# Fitting a minibinder to dihydroneopterin aldolase

How does a small protein grip a surface that is part oily, part charged and part bare backbone? The site considered here on 7,8-dihydroneopterin aldolase, an enzyme of folate biosynthesis, combines aromatic rings and glutamates with a loop rich in small and nonpolar residues. A binder has to cover the greasy patches without stranding the polar groups between them.

The target sequence: MADRIELTGLECFGYHGVFEEEKRTGQPFIVDITCWLDSTPAAASDNVADTVHYGELAEMAHRIVTGPARDLIETVAAEIADTAMKEWPILHAVEVTIHKPLAPIGLAFADVAVVARRSRRKA

The 64-residue starting binder: GKISKENYDALLFRIWRKLRDGEPFDAEALMKQYGLDDPDEYELVVKRAESGRIQKIYLEKKKQ

Predicted complex (target, then binder):
Amino acid sequence: MADRIELTGLECFGYHGVFEEEKRTGQPFIVDITCWLDSTPAAASDNVADTVHYGELAEMAHRIVTGPARDLIETVAAEIADTAMKEWPILHAVEVTIHKPLAPIGLAFADVAVVARRSRRKA
Amino acid sequence: GKISKENYDALLFRIWRKLRDGEPFDAEALMKQYGLDDPDEYELVVKRAESGRIQKIYLEKKKQ
């Protein structure tokens, strides 16, 4: 059973999408990130070096979503998850959710999101 | 007028959030707050699907 850090509702305006108009005008995206780790060392040391600095996590994710446009938000979610696992070796796993509320779907719906998960085999 | 890409993007996210939540807002006042020095030359465009769901949001310069 691992502890976790949850970053919820990160607001990003980005230009991802398959359609040219999406790449031209952009749209809001909302990012949730869950990190699984053992927080016992940080709880004992009171040192941010022993955990994931959630400000740095948010800045990394925001930079990727507001950066170069991709066709698929699956690609964006995967990049965030892969970057998190590389940047923070302490992570057992990460789950990145990207919401695309303005997805160009002609039907009524509340939301659409993609989820990327990465984990260490021995975490 | 001129506005940084960063401020334009933040402005549009904030406007979208207000529209999503049903909060009243003054579009020209927000444009000015985010650094657009000629907000009266622009209009907010919101395009919606048949369901009423917002599909596009952007600023467009007014035609003379």

Every structure and binding outcome described here was computed, and none was measured.

In the starting model, the binder's first helix lay across the target's Glu11, Phe13, Tyr15 and Pro28. A binder loop met the target loop running from Pro101 to Phe109, and the following strand reached the target's Glu21 and Thr25. Each mutant was built on the template, meaning the best design up to that point, and compared with it. Edits always refer to the binder. Both chains happen to have a Phe13.

## K5S+D9S+I54Q

K5S+D9S+I54Q was predicted to bind far worse, and the mutant could not be placed reliably on the target. In the template, the binder's Lys5 and Asp9 both touched the target's Tyr15, with Asp9 hydrogen-bonding to it, while the binder's Ile54 rested against the target's Leu102. Two short serines and a polar glutamine may have weakened both patches.

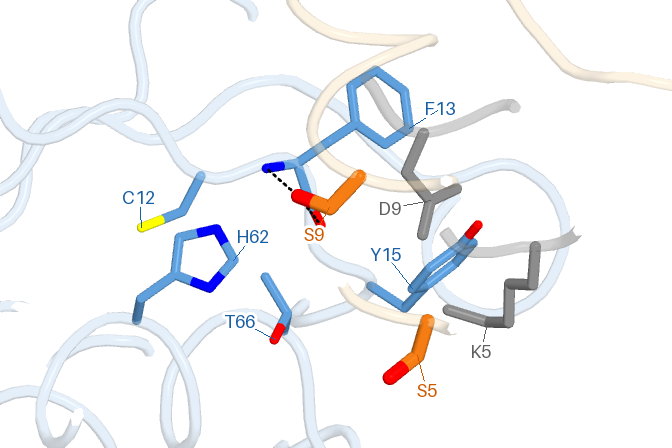
D9S and K5S near the target's Phe13 and Tyr15, with old side chains gray, new ones orange and target residues blue. Only one of the repeated predictions is pictured each time, with dashes for its possible hydrogen bonds; only those that persist from model to model count as bonds in the text.

## K5S+D9S+R20K

With K5S+D9S+R20K, the modelled interaction got much weaker, again without a dependable binding mode. The binder's Arg20 had only grazed the target's Ile30, and lysine kept its charge. Suspicion therefore fell on the recurring serines, which may have been too short to cover the target's Tyr15.

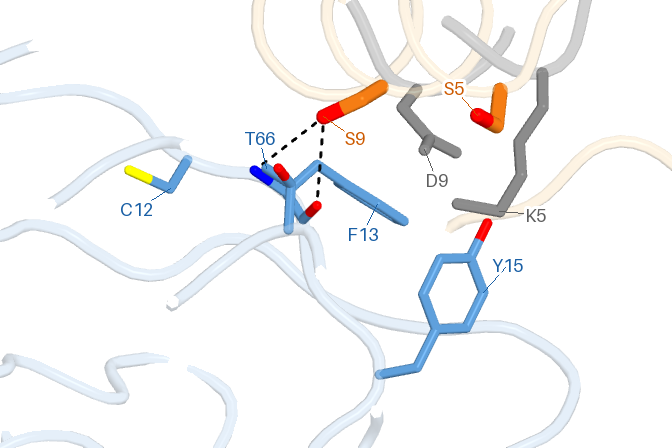
D9S and K5S beside the target's Cys12, Phe13, Tyr15 and Thr66.

## D9N+L12M+F13R

D9N+L12M+F13R brought a large predicted loss and left the binder's placement uncertain. The binder's Asp9, Leu12 and Phe13 had all touched the target's Phe13, and the binder's ring also covered Glu11, Cys12 and Pro28. Putting charged arginine on that largely nonpolar patch was the most drastic edit, though its effect was not isolated.

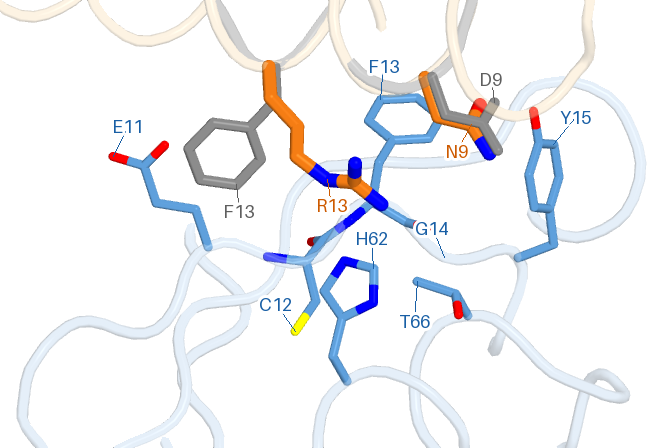
F13R and D9N, overlaid on the template's pose, near the target's Glu11, Phe13 and Tyr15.

## K5F+D9V+I57M

K5F+D9V+I57M was predicted to diminish binding sharply, and no trustworthy complex emerged. Phenylalanine and valine made the helix greasier opposite the target's Tyr15, but valine could not reproduce Asp9's hydrogen bond. The binder's Ile57, in the second strand, had only brushed the target's Thr25 and Leu102.

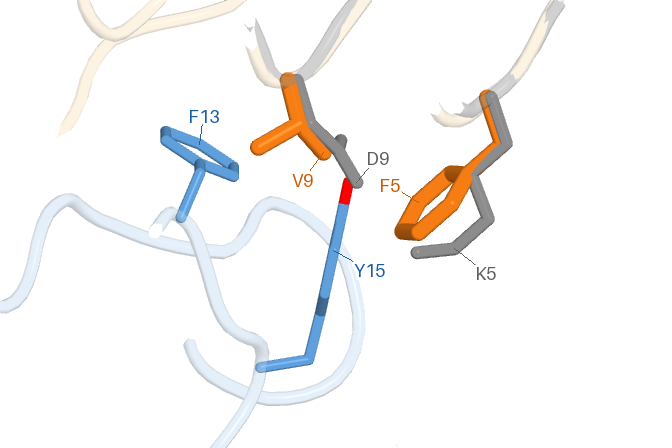
D9V and K5F, superimposed on the template's pose, by the target's Phe13 and Tyr15.

## D9Y+R53E+I54L

Predicted binding fell steeply for D9Y+R53E+I54L, whose position on the target was unresolved. The binder's Arg53 had hydrogen-bonded to the backbone of the target's Pro101, Ala103 and Ile105 while leaning on Phe109. Glutamate cannot donate such bonds and would tend to repel carbonyl oxygens. The bulky tyrosine at position 9 may also have contributed.

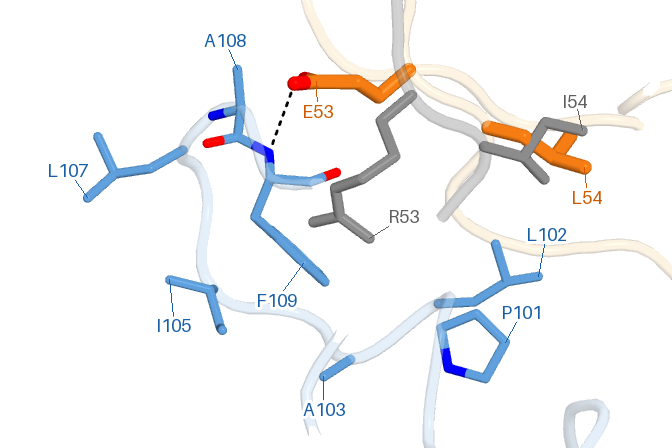
R53E and I54L at the target's loop, including Pro101, Leu102, Ala103 and Phe109.

## K5S+D9N+R53W

K5S+D9N+R53W was also predicted to bind much worse, with no convincing arrangement of the two chains. Tryptophan has a single side-chain donor, so it could hardly have replaced Arg53's several bonds to the target's backbone. The other two edits altered both main contacts with the target's Tyr15.

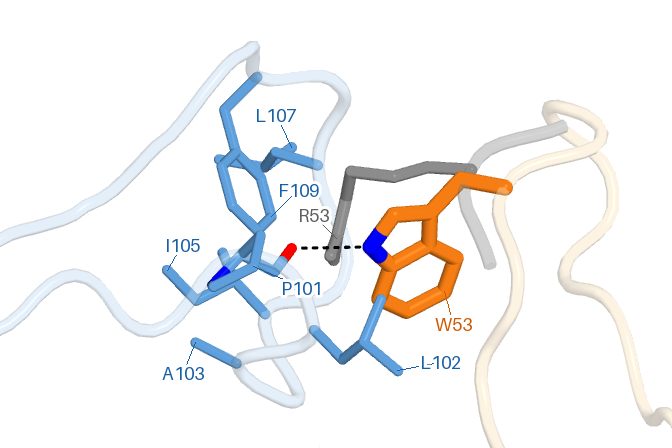
R53W among the target's Pro101, Ala103, Ile105 and Phe109.

## D9I+R17Q+Q55N

The modelled interaction weakened greatly with D9I+R17Q+Q55N, and the binding mode was unclear. Isoleucine could not hydrogen-bond to the target's Tyr15, and neutral glutamine could not keep Arg17's salt bridge to the target's Glu11. Losing both plausibly mattered more than shortening the binder's Gln55, which had only skimmed the target's loop.

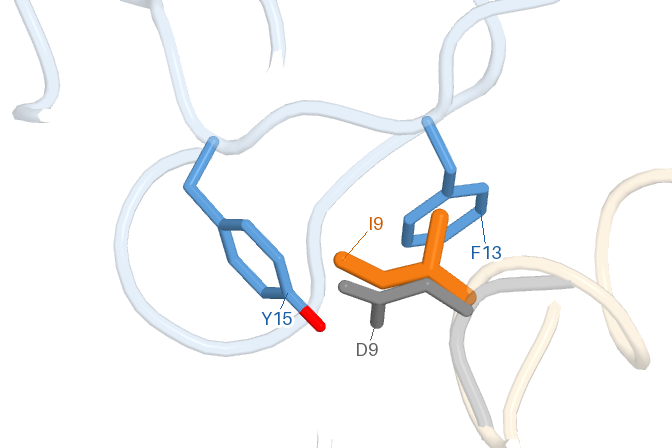
D9I, laid onto the template's pose, facing the target's Phe13 and Tyr15.

## Y8I+F13R+R53Y

Y8I+F13R+R53Y gave a heavy predicted loss and no credible docking position. The binder's Tyr8 had made only slight contact with the target's Tyr15. The likelier causes were the removal of the binder's Phe13 ring from the target's strands and of Arg53 from the target's loop.

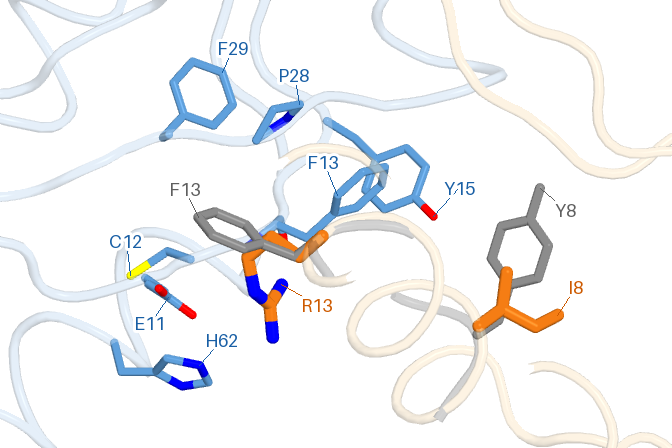
F13R and Y8I, overlaid on the template's pose, near the target's Phe13, Tyr15 and Pro28.

## E6D+L12I+K56A

E6D+L12I+K56A left predicted binding about the same, so the template stayed. Binder position 6 had no lasting contact either way, and Ile12 met the target's Phe13 as leucine had. Ala56 gave up the salt bridge to the target's Glu21, but the binder's Lys47 formed one instead, perhaps compensating. The binder's Arg17 also lost its close packing with Glu11.

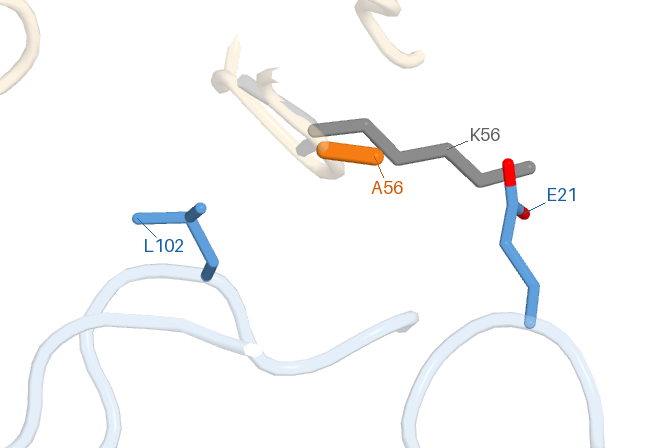
K56A near the target's Glu21 and Leu102.

## L12I+S51V+K56M

The modelled interaction was essentially unchanged by L12I+S51V+K56M, which was not kept. The binder's Ile12 and Val51 preserved contacts with the target's Phe13 and Ala108, respectively. Met56 lay against the target's Glu21 and Thr25 without a salt bridge, suggesting that this position did not need a charge.

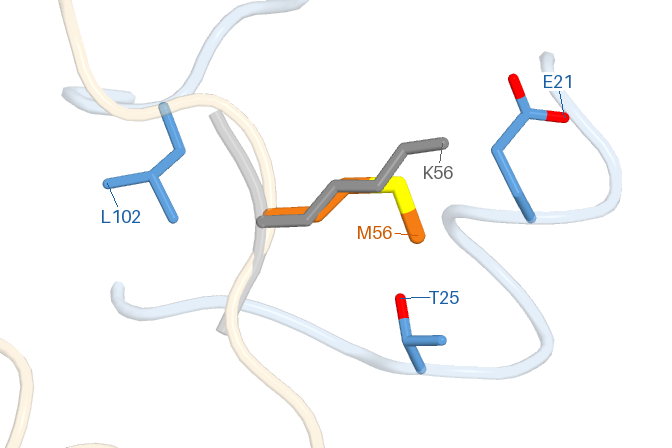
K56M beside the target's Glu21, Thr25 and Leu102.

## D9Q+F13Y+R53H

D9Q+F13Y+R53H was predicted to bind far worse. The binder's Tyr13 kept the old ring's contacts, while Gln9 traded the Tyr15 hydrogen bond for bonds to the backbone of the target's Phe13 and Thr66. His53 still touched the target's Phe109 but made none of arginine's backbone bonds, a likely source of the loss.

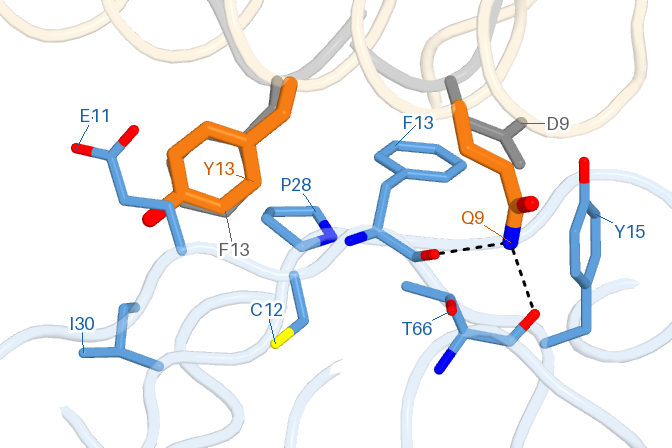
F13Y and D9Q with the target's Phe13, Tyr15, Pro28 and Thr66.

## D9F+L12Y+F13I

A large predicted loss followed D9F+L12Y+F13I, and the complex could not be modelled with confidence. All three binder positions had bordered the target's Phe13. Two new rings may have crowded it, while the hydrogen bond from position 9 and the flat ring at position 13 were both sacrificed.

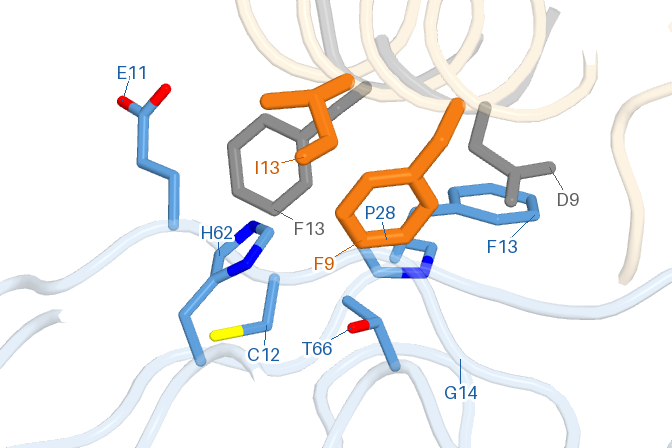
F13I and D9F, superimposed on the template's pose, near the target's Glu11, Phe13 and Pro28.

## D9N+I54M+K56A

D9N+I54M+K56A was predicted to bind better and became the template. The binder's Asn9 kept aspartate's contacts and its hydrogen bond to the target's Tyr15, now without a charge. Flexible Met54 stayed against the target's Leu102, and the binder's Lys47 again took over the Glu21 salt bridge.

These similar contacts did not explain the gain. They did suggest that the earlier losses involving D9N owed more to its companion edits.

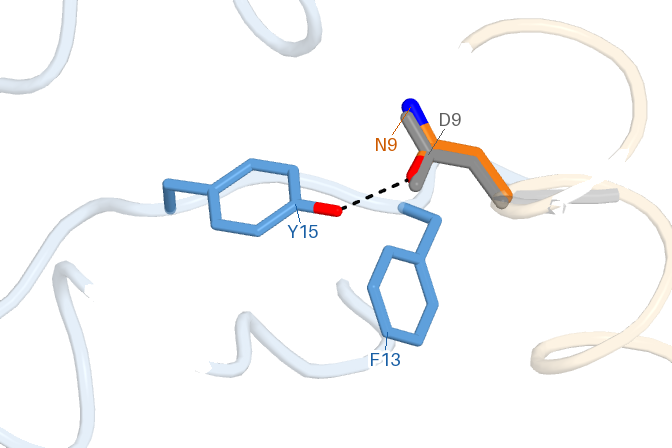
D9N next to the target's Phe13 and Tyr15.

## L12M+W16Y+Q55Y

The modelled interaction got stronger with L12M+W16Y+Q55Y, and these edits joined the template. The binder's Met12 still met the target's Phe13, and Tyr55 touched the target's loop only lightly. The smaller Tyr16 retained the target's Pro28 and Pro101 but released Ile30 and Leu102.

Elsewhere, the binder's Ile57 settled against Leu102, Arg53 picked up backbone bonds to Ile105 and Leu107, and Asn9 lost its packing with Tyr15 while keeping the hydrogen bond. A closer fit to the target's loop may explain the gain, but no single edit could be credited.

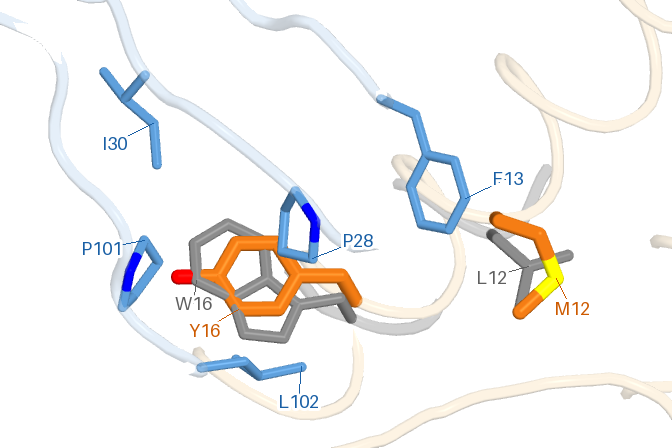
W16Y and L12M by the target's Phe13, Pro28, Ile30, Pro101 and Leu102.

## N9L+F13V+A49H

N9L+F13V+A49H made little difference to predicted binding and was set aside. The binder's Leu9 replaced the hydrogen bond with nonpolar contact to the target's Tyr15 and Thr66. Val13 no longer reached the target's Pro28 or Ile30, while His49 extended from the target's Gly106 to Leu107 and Ala108.

The binder's Lys5 left Tyr15, but its Arg20 bridged to Glu11 and its Ile57 reached the target's Phe13. With such possible compensation, neither the hydrogen bond at position 9 nor the ring at position 13 was indispensable.

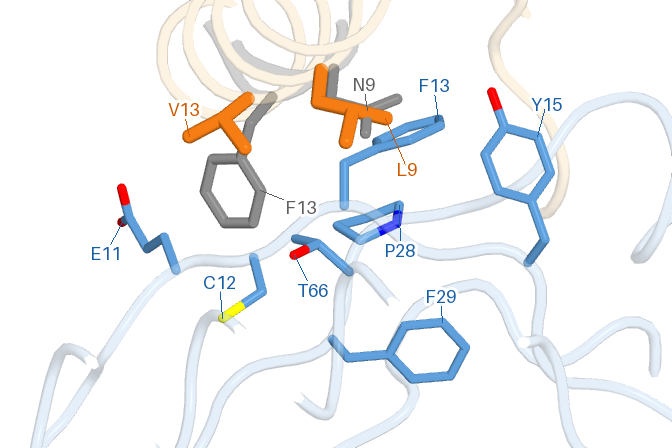
F13V and N9L near the target's Phe13, Tyr15, Pro28 and Thr66.

## F13L+S51F+R53L

F13L+S51F+R53L was predicted to diminish binding greatly. The binder's Leu13 kept most of the ring's contacts, and Phe51 stayed on the target's Ala108. Leu53 touched Ala108 and Phe109 but could not bond to the backbone, probably the main cost. The binder's Tyr16 and Ile57 also lost the target's Pro101 and Leu102, despite a new Arg20 bridge to Glu11.

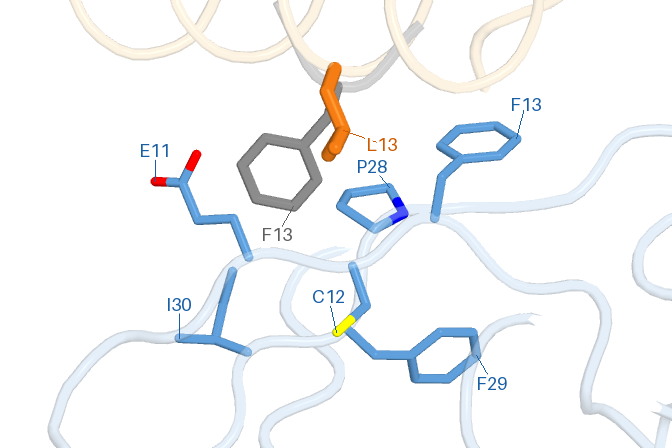
F13L against the target's Glu11, Phe13, Pro28 and Ile30.

## R53Y+M54F+Y58I

For R53Y+M54F+Y58I, the predicted loss was large. The binder's Phe54 and Ile58 held their contacts with the target's Leu102 and Thr25, but Tyr53 touched only Ala108 and made no backbone bonds. The binder's Ser51 and Ile57 lost their contacts too, consistent with a loosened grip on the loop.

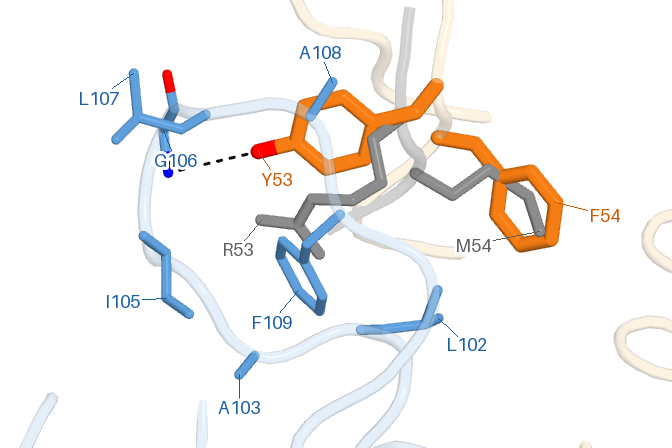
R53Y and M54F along the target's loop, including Leu102, Ala108 and Phe109.

## M12I+M54V+Y58N

M12I+M54V+Y58N made the modelled interaction much weaker. The binder's Ile12 added contact with the target's Pro28, Val54 still met Leu102, and Tyr55 gained Pro104. Asn58, however, scarcely reached the target's Thr25, where tyrosine had rested. Smaller side chains at 54 and 58 may have covered too little, though the contacts only partly explained so large a drop.

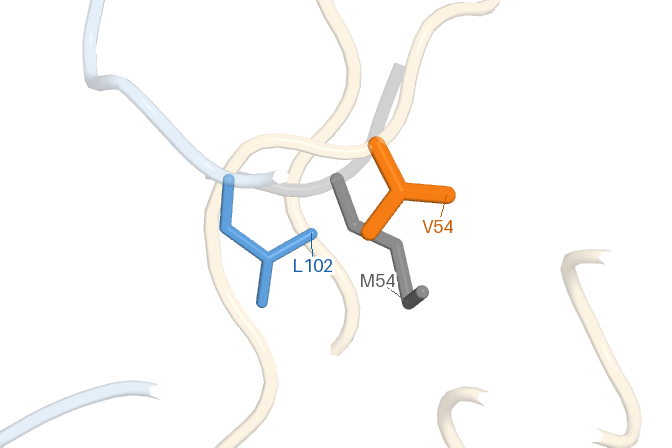
M54V beside the target's Leu102.

## N9F+K47M+R53Y

N9F+K47M+R53Y was predicted to bind far worse. The binder's Phe9 touched the target's Phe13, Tyr15 and Thr66 without a hydrogen bond, and Met47 abandoned the Glu21 salt bridge. Tyr53 bonded to the backbone of the target's Gly106, probably a poor substitute for arginine's network. The binder's Lys5 and Ile57 also lost their contacts.

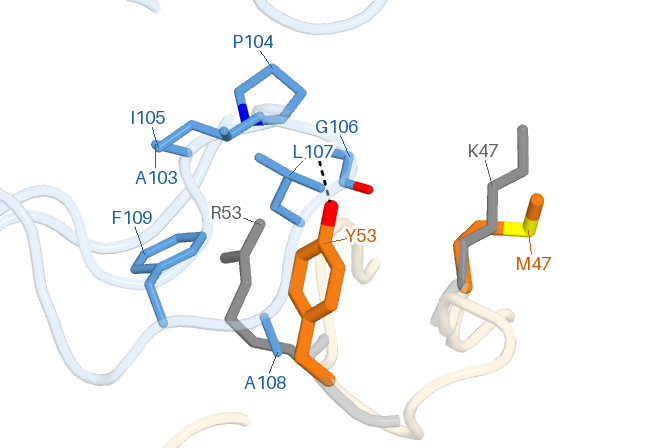
R53Y and K47M, with the target's loop from Ala103 to Phe109.

## What the target wants

The best design carried D9N+L12M+W16Y+I54M+Q55Y+K56A. It was predicted to bind better than the starting design, with a confidently modelled interface.

Its sequence: GKISKENYNALMFRIYRKLRDGEPFDAEALMKQYGLDDPDEYELVVKRAESGRMYAIYLEKKKQ

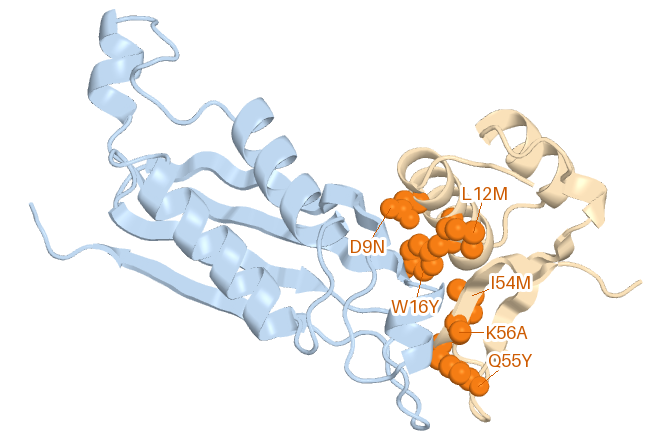
The final complex, with the target pale blue, the binder pale orange and side chains changed from the start as orange spheres.

The predictions favored, most consistently, arginine at binder position 53, donating hydrogen bonds to the target's loop backbone. Every mutant that replaced it had a large predicted loss, although each carried other edits. Around it, they favored nonpolar side chains at 54 and 57 against the target's Leu102, and tyrosine at 58 against Thr25.

Along the binder's helix, the models favored methionine at 12, phenylalanine at 13 and tyrosine at 16 to cover the target's Phe13, Pro28 and Pro101. Asparagine at 9 and lysine at 5 suited Tyr15, though leucine at 9 and valine at 13 were tolerated in one combination. Positive partners suited the target's glutamates: Arg17 for Glu11, and lysine at either 47 or 56 for Glu21.

The predictions argued against replacing Arg53 with acidic, aromatic or purely oily residues. With less certainty, they also disfavored arginine at 13, paired serines at 5 and 9, aromatic rings at 9, and shrinking 54 and 58 together.